# Mutating a minibinder against bacterial carbonic anhydrase

The target is a bacterial carbonic anhydrase.

Target sequence: MITGSEPGELFVIRTAGNLVPAYRRGGDGIAASIEYAVSALGVTRIVVCGHSACGAMTALAENHDLNAMPTTAEWLRQAGVSGSNTAELVHLNVRAQLENLSSHPSVARALAAHAVTLHGWVFDIGTGAISAVDDA

Starting binder sequence: GPSDETDAEYLSRLSFELPTVPYNGGEEAEKRAMVAIVLSILEDIRDRNVRLSDRQRRVFDRLYSDIMRVRRDGSEERLDRLIDYLRGRN

Backbone model:
Amino acid sequence: MITGSEPGELFVIRTAGNLVPAYRRGGDGIAASIEYAVSALGVTRIVVCGHSACGAMTALAENHDLNAMPTTAEWLRQAGVSGSNTAELVHLNVRAQLENLSSHPSVARALAAHAVTLHGWVFDIGTGAISAVDDA
Amino acid sequence: GPSDETDAEYLSRLSFELPTVPYNGGEEAEKRAMVAIVLSILEDIRDRNVRLSDRQRRVFDRLYSDIMRVRRDGSEERLDRLIDYLRGRN
């Protein structure tokens, strides 16, 4: 549900797992929300933000058995990153999700038209600070 | 330490939040995006009962309180101090 969506307002796209998958034919709820923001609301910036206590990246780094949660496991596989260091994975995942965003037709068109820019951040709960995820 | 926690119980305390915020425009919108993102992450940590160190808990408590005060009174001065903190400036 999107409420209070007026010009100049912002909203957080939230789903279980909260990973931005690459665009797939037929789309999904995440793809629909992104399309609405870009095409209907005309947003000029999209931020993806990871954080230092991210359970999804911890599960990937530590190879936790997710057989009891197959939908969650599939979302994690869609992240498209691997490694054994949680902090490193958090940064890699943000970059991967920015690339996935670029695969959405509405975003790709807006990028080509220079109408939108994409940004990655990481929030560190230990310091309370947000930092940018720039080129690695 | 002994642990009888099931995989499902362990996973229920993990944060999977990765907020994505589309927004329009410049500095003021960015400030609001930062606040919205942090609040989303803090709520996910709380709702999943994520284990935090003492330092992390103190940061959590400070930020949550500061965000609620900014939302309640709309003070530009409180917002600016919160943003300075989030940007690592104090």

Nothing here has been assayed; every structure and every effect on binding is a model's prediction.

## Trial 1: Y85F

Is the Y85F variant predicted to be a stronger or weaker binder than the parent sequence, here the starting design? Neither; it is about on par, and the parent stays.

In helix 4, binder Y85 hydrogen-bonds to the backbone of target T127 and rests against target G128. Phenylalanine keeps the ring contact but loses the bond, so the hydroxyl appears dispensable.

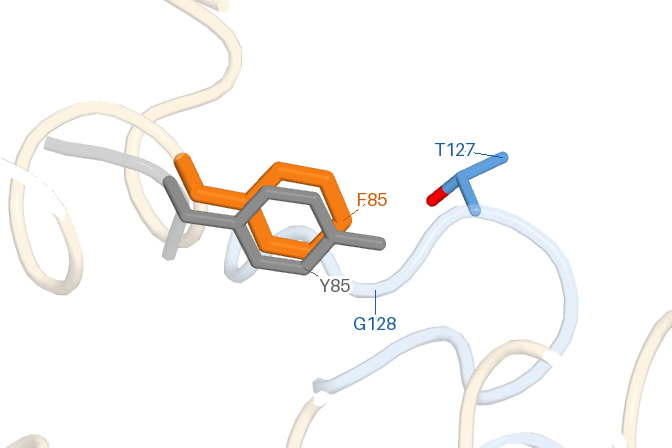
Y85F beside target T127 and G128, with the old side chain gray, the new one orange and target residues blue. Only one of the repeated predictions is pictured each time, with dashes for its possible hydrogen bonds; a bond that most other predictions lack is treated as absent in the text.

## Trial 2: I41W+L63Y

What is the net effect of I41W+L63Y on binding? A large predicted loss, so both mutations are dropped.

Binder I41 in helix 2 and L63 in helix 3 both touch target F123. Tryptophan adds contacts with target C49 and G50, and tyrosine bonds to the target's G128 backbone. However, binder I37, V59 and Y85 each lose an interaction, suggesting that the added bulk unsettles the surrounding fit.

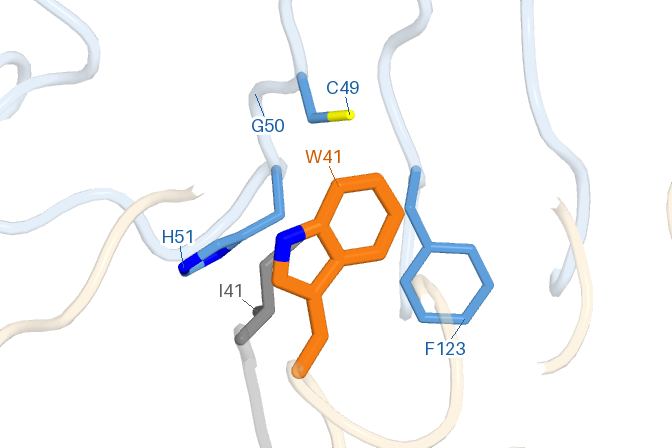
I41W with target C49, G50, H51 and F123.

## Trial 3: Y10T+L63N

After Y10T+L63N, is the binder expected to hold the target more or less avidly? Less avidly, it seems, and the pair is discarded.

In helix 1, threonine loses the tyrosine's hydrogen bond to target H64. In helix 3, asparagine only grazes target F123. A polar amide is plausibly a poor substitute for leucine beside that ring, though the two effects are not separated.

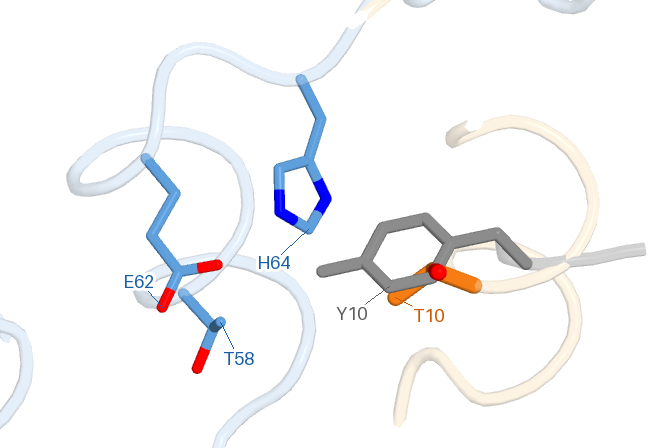
Y10T with target T58, E62 and H64.

## Trial 4: D7A+Q56E

Does D7A+Q56E reduce the binder's predicted affinity? No, it leaves it about as is, and the parent stays.

Binder position 7, in helix 1, has no steady target contact here as aspartate or alanine. In helix 3, glutamate lies against target I125 just as glutamine does, so that contact seems indifferent to the added charge.

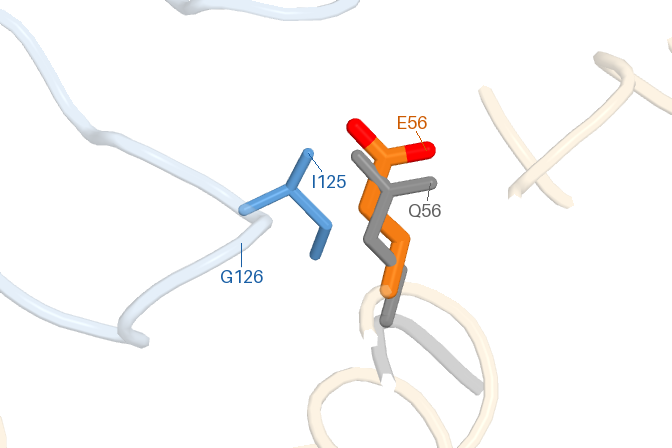
Q56E with target I125 and G126.

## Trial 5: S15F+E17D

Is it correct to say that S15F+E17D outperforms the parent sequence in modelled binding? No; performance is on par, and neither mutation is kept.

The binder's loop residue S15 hydrogen-bonds to target H51, G55 and A56, whereas phenylalanine merely brushes G55. In the binder's strand, the shorter aspartate gives up a salt bridge to target R14 and a bond to target N18, touching H51 instead. The contacts do not explain why these losses cost so little.

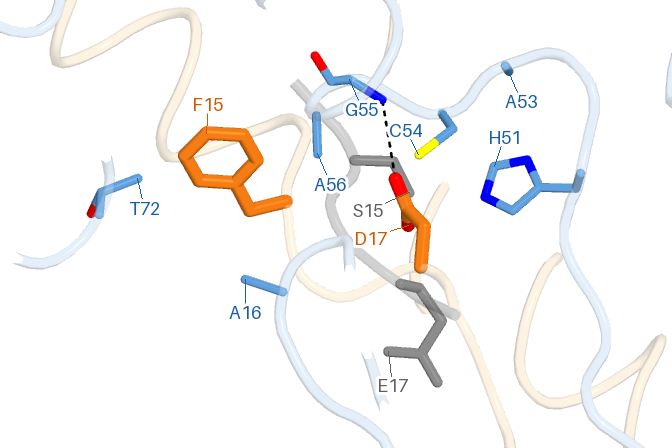
S15F+E17D with target A16, H51, A53, C54, G55, A56 and T72.

## Trial 6: L11K+F16L

Does L11K+F16L disrupt association with the target? No, predicted association is essentially unaffected, and the parent stays.

Binder position 11, in helix 1, trades target M69 for W75. Loop position 16 leaves target G17, A56 and T72 for I13. Because the whole pose shifts, this says little about either side chain in its original site.

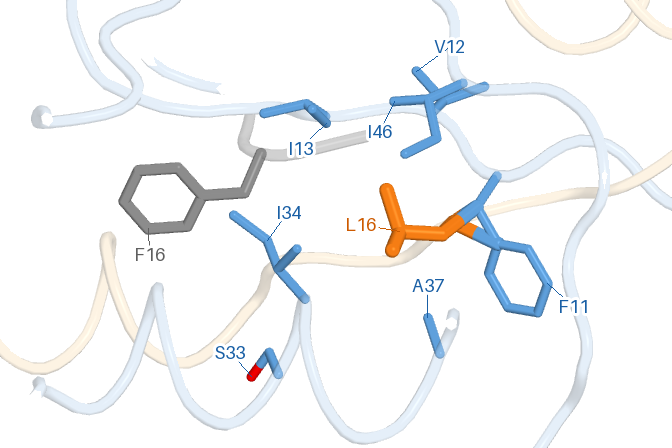
F16L, with the old binder laid onto the new pose, near target F11, V12, I13, S33, I34, A37 and I46.

## Trial 7: P22F+Q56E

Is P22F+Q56E a stronger or weaker binder than the parent sequence? Stronger, by prediction, and it becomes the new parent.

In the binder's strand, phenylalanine keeps proline's contacts with target F11, I13, A37 and V43 and also reaches I34 and I46. It has a backbone NH, which proline lacks, and gains a backbone hydrogen bond with target F11. Binder E56 still touches target I125 and made no evident difference in trial 4, so position 22 is the likelier source, though it is not tested alone.

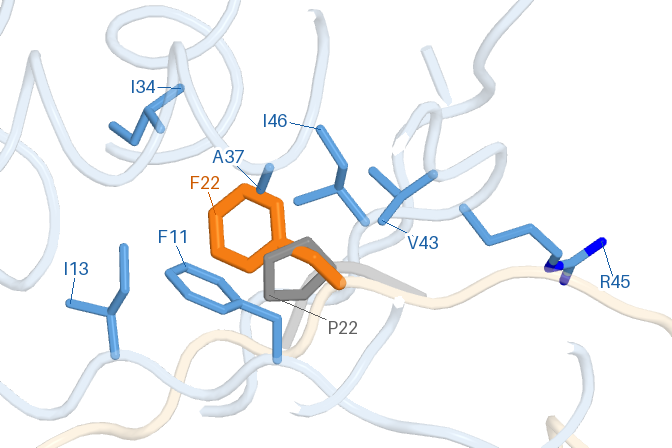
P22F with target F11, I13, I34, A37, V43, R45 and I46.

## Trial 8: N24E+R32N

What is the net effect on binding when the parent sequence takes on N24E+R32N? No net effect is predicted, and the pair is set aside.

Binder loop position 24 only skims target L41 through T44 with either side chain. In helix 2, asparagine loses arginine's faint contact with target L10. Both positions look peripheral.

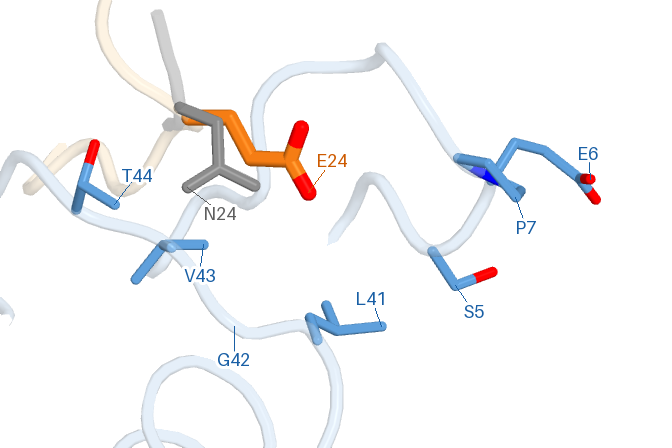
N24E with target S5, E6, P7, L41, G42, V43 and T44.

## Trial 9: Y10T+P19F

After Y10T+P19F, does the binder bind more or less avidly? Apparently neither; computed binding looks unchanged, and the parent stays.

At binder strand position 19, phenylalanine keeps the backbone bond with target C49 and adds contact with target R14. Threonine again nearly loses touch with target H64. Its tolerance here points toward L63N as the trouble in trial 3, unless P19F is compensating.

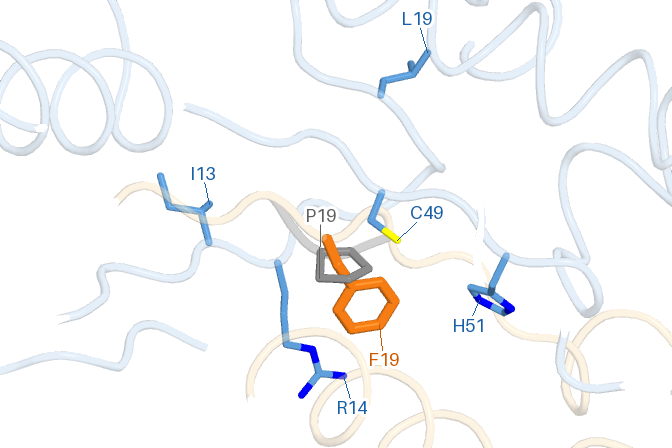
P19F with target I13, R14, L19, C49 and H51.

## Trial 10: S15P

Is it correct to say that S15P outperforms the parent sequence in predicted binding? Yes, it does, and it is carried forward.

Proline gives up serine's hydrogen bond to target H51 but nestles against H51 and A53, keeping the backbone bond with target G55. Nearby, binder F16 reaches target L76, and binder L18 gains a backbone bond to target N18. Proline's constrained ring may hold the loop in a shape that suits this surface.

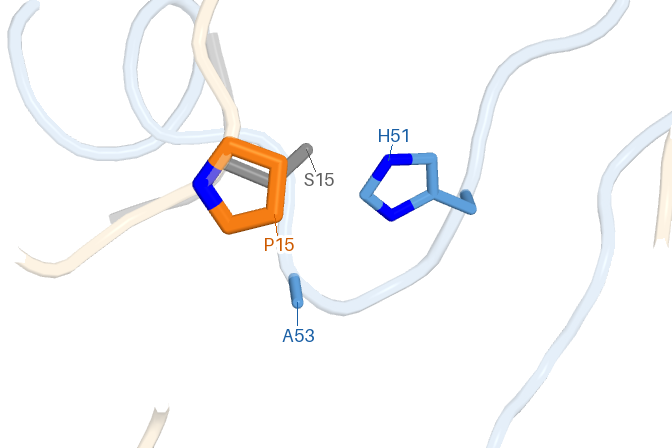
S15P with target H51 and A53.

## Trial 11: D7P+Y10F

Does D7P+Y10F disrupt association with the target? Yes, modelled association suffers, and both mutations are dropped.

In this parent, binder D7 hydrogen-bonds to target H64 and the backbone of target D65, despite the nearby like charge. Proline loses those bonds, while phenylalanine preserves tyrosine's contact with H64. Binder P19 also loses its backbone bond with target C49. Since alanine is tolerated at position 7 in trial 4, proline may be disturbing helix 1, but Y10F could contribute.

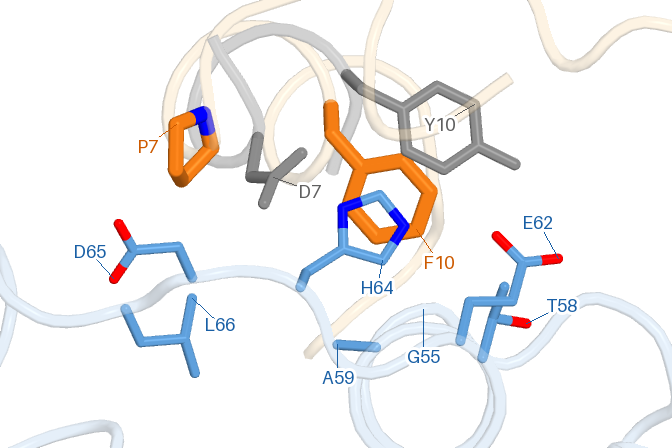
D7P+Y10F with target G55, T58, A59, E62, H64, D65 and L66.

## Trial 12: L18I+M34K

Is L18I+M34K expected to bind more strongly or more weakly than the parent sequence? More weakly, so the parent stays.

In the binder's strand, isoleucine keeps the backbone bond with target T15 but loses the one to target N18, as does neighboring binder P19. Branching close to the backbone may fit poorly here. In helix 2, lysine retains methionine's contacts with target W121 and I130 but brings a charge to a hydrophobic patch. Either could account for the loss.

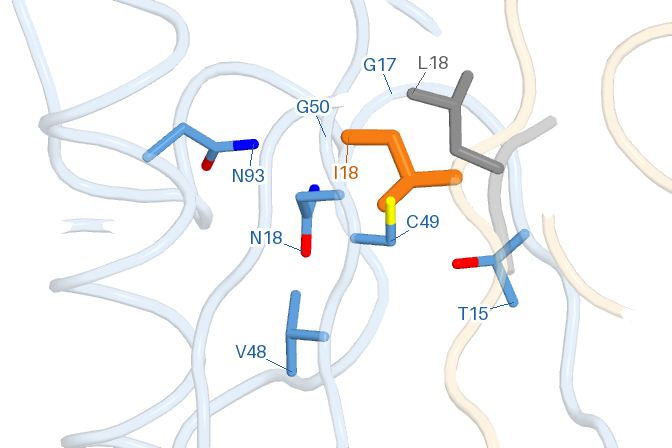
L18I with target T15, G17, N18, V48, C49, G50 and N93.

## Trial 13: L18G+I37A

What is the net effect of L18G+I37A on binding? A predicted gain, and this variant becomes the parent sequence.

Glycine sheds leucine's side-chain contacts yet keeps the backbone bonds to target T15 and N18. In helix 2, alanine still meets target C49 and W121. Meanwhile binder E17 gains a salt bridge with target R14, and binder P15 reaches target I125. Smaller residues may let their neighbors settle more closely, though neither mutation can be credited alone.

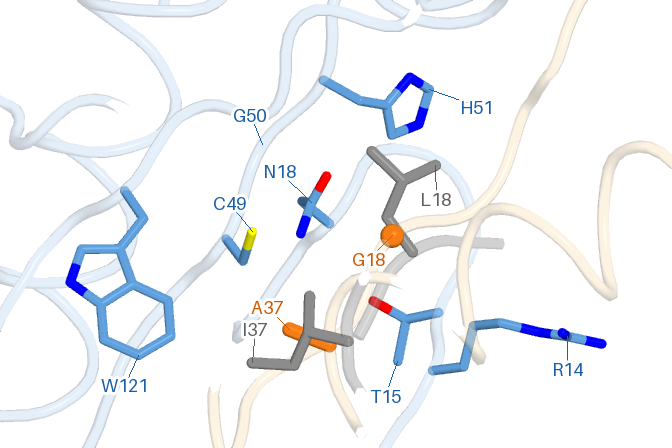
L18G+I37A with target R14, T15, N18, C49, G50, H51 and W121.

## Trial 14: E17K

After E17K, is the target bound more or less avidly? Apparently neither; predicted binding holds level, and glutamate stays.

Lysine replaces the salt bridge to target R14 with a like-charge encounter, but the backbone bond to target H51 survives. Binder E43 now pairs with R14, which may offset the reversal.

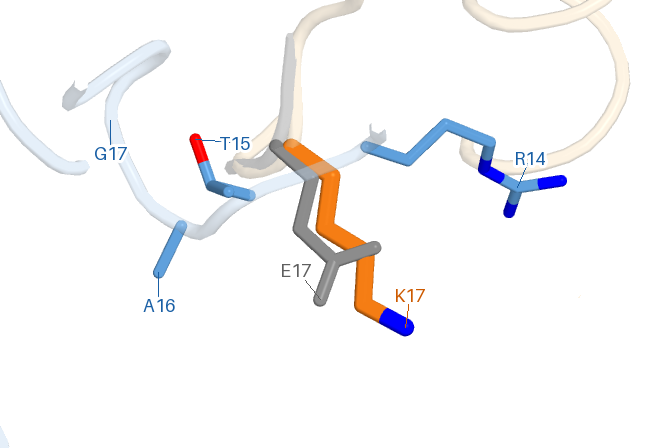
E17K with target R14, T15, A16 and G17.

## Trial 15: Y85R

Does Y85R reduce the binder's computed affinity? No, it leaves it much as it is, and tyrosine is retained.

Arginine loses the bond to target T127 and makes only glancing contact with target G128 and A129. Together with Y85F, this suggests that neither the hydroxyl nor the ring contributes much.

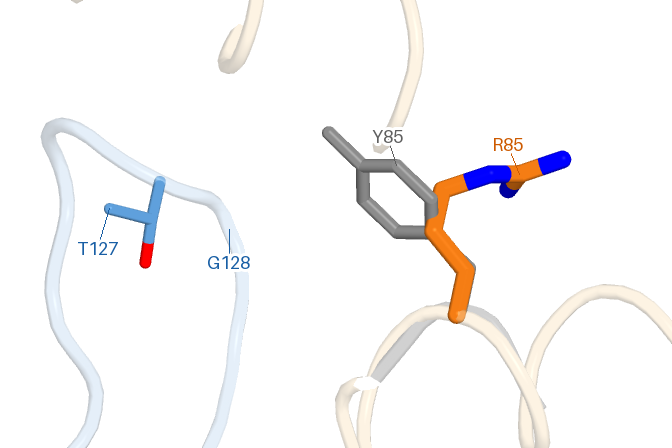
Y85R with target T127 and G128.

## Trial 16: F22A+N24R

Is it correct to say that F22A+N24R outperforms the parent sequence? No; predicted binding is on par, and the parent stays.

Alanine loses much of the ring's hydrophobic contact, retaining target V43 and I46, but preserves the backbone bond with target F11. Arginine forms a backbone bond with target E9 in place of asparagine's bond to target G4. The gain in trial 7 may therefore owe more to backbone pairing than to aromatic bulk, unless N24R masks a loss.

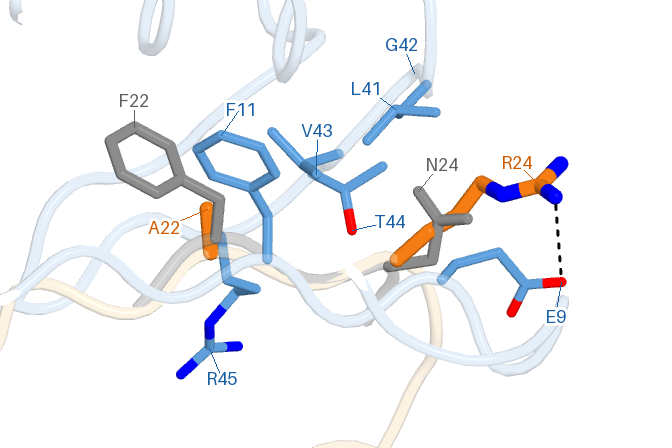
F22A+N24R with target E9, F11, L41, G42, V43, T44 and R45.

## Trial 17: E17W+R55T

Does E17W+R55T disrupt association with the target? No, association is about the same in the model, and neither mutation is kept.

Tryptophan forfeits the salt bridge to target R14 but keeps the contacts with target T15 and A16 and the backbone bond to H51. In helix 3, threonine loses arginine's bond to the target's G126 backbone. Neither lost interaction appears essential.

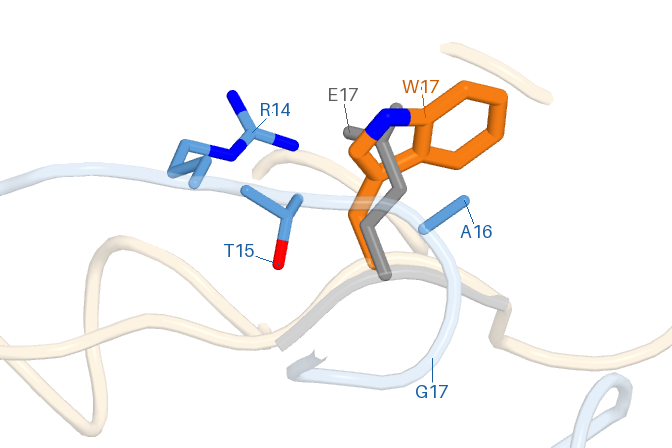
E17W with target R14, T15, A16 and G17.

## Trial 18: P19V

Is P19V predicted to be a stronger or weaker binder than the parent sequence? Neither; it is about on par, and proline stays.

Valine touches target V12 and R14 and loses the backbone bond to target N18. Proline, phenylalanine and valine all pair with the backbone of target C49, which may explain this position's tolerance.

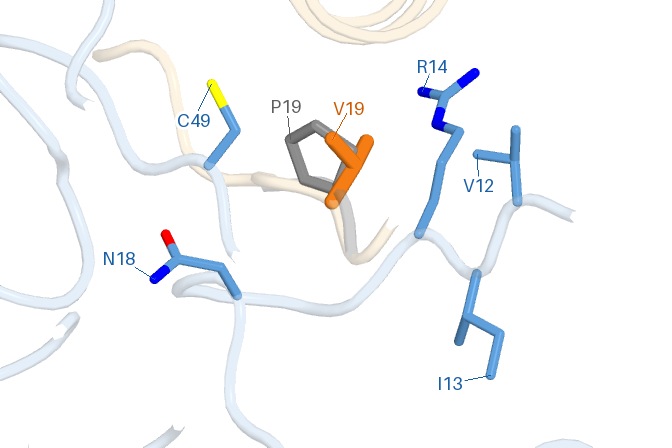
P19V with target V12, I13, R14, N18 and C49.

## S15P+L18G+P22F+I37A+Q56E

The best design overall is the variant from trial 13, which is predicted to bind far better than the start, with a confidently modelled interface.

Final binder sequence: GPSDETDAEYLSRLPFEGPTVFYNGGEEAEKRAMVAAVLSILEDIRDRNVRLSDRERRVFDRLYSDIMRVRRDGSEERLDRLIDYLRGRN

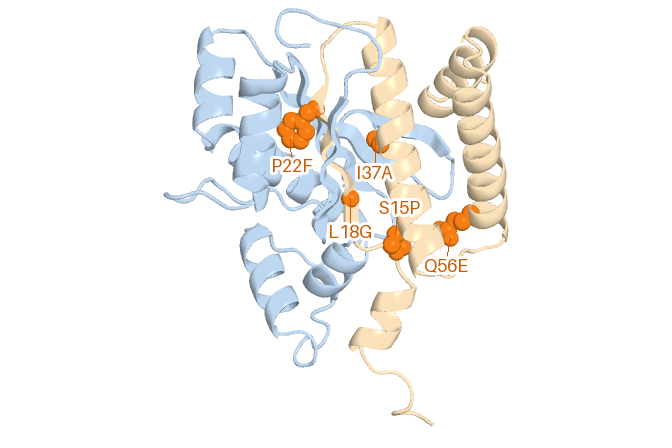
The whole final complex, with the target pale blue, the binder pale orange and side chains that differ from the start as orange spheres.

The predictions favor a binder strand, positions 17 to 23, whose backbone hydrogen-bonds to target F11, I13 and T15 and to target R45, V47 and C49. Side chains at binder positions 17 and 19 can vary. Position 22 seems to want a free backbone NH, with phenylalanine filling the hydrophobic pocket more fully than appears necessary. Proline is favored at loop position 15, as is glycine at 18 together with alanine at 37.

On the binder's helices, the predictions favor moderately sized hydrophobic residues: M34 against target W121 and I130, and I41 and L63 against target F123. Binder positions 24, 55, 56 and 85 look permissive. The changes to avoid, each seen only within a pair, are large aromatics at 41 and 63, a small polar residue at 63, a charge at 34, isoleucine at 18 and proline at 7.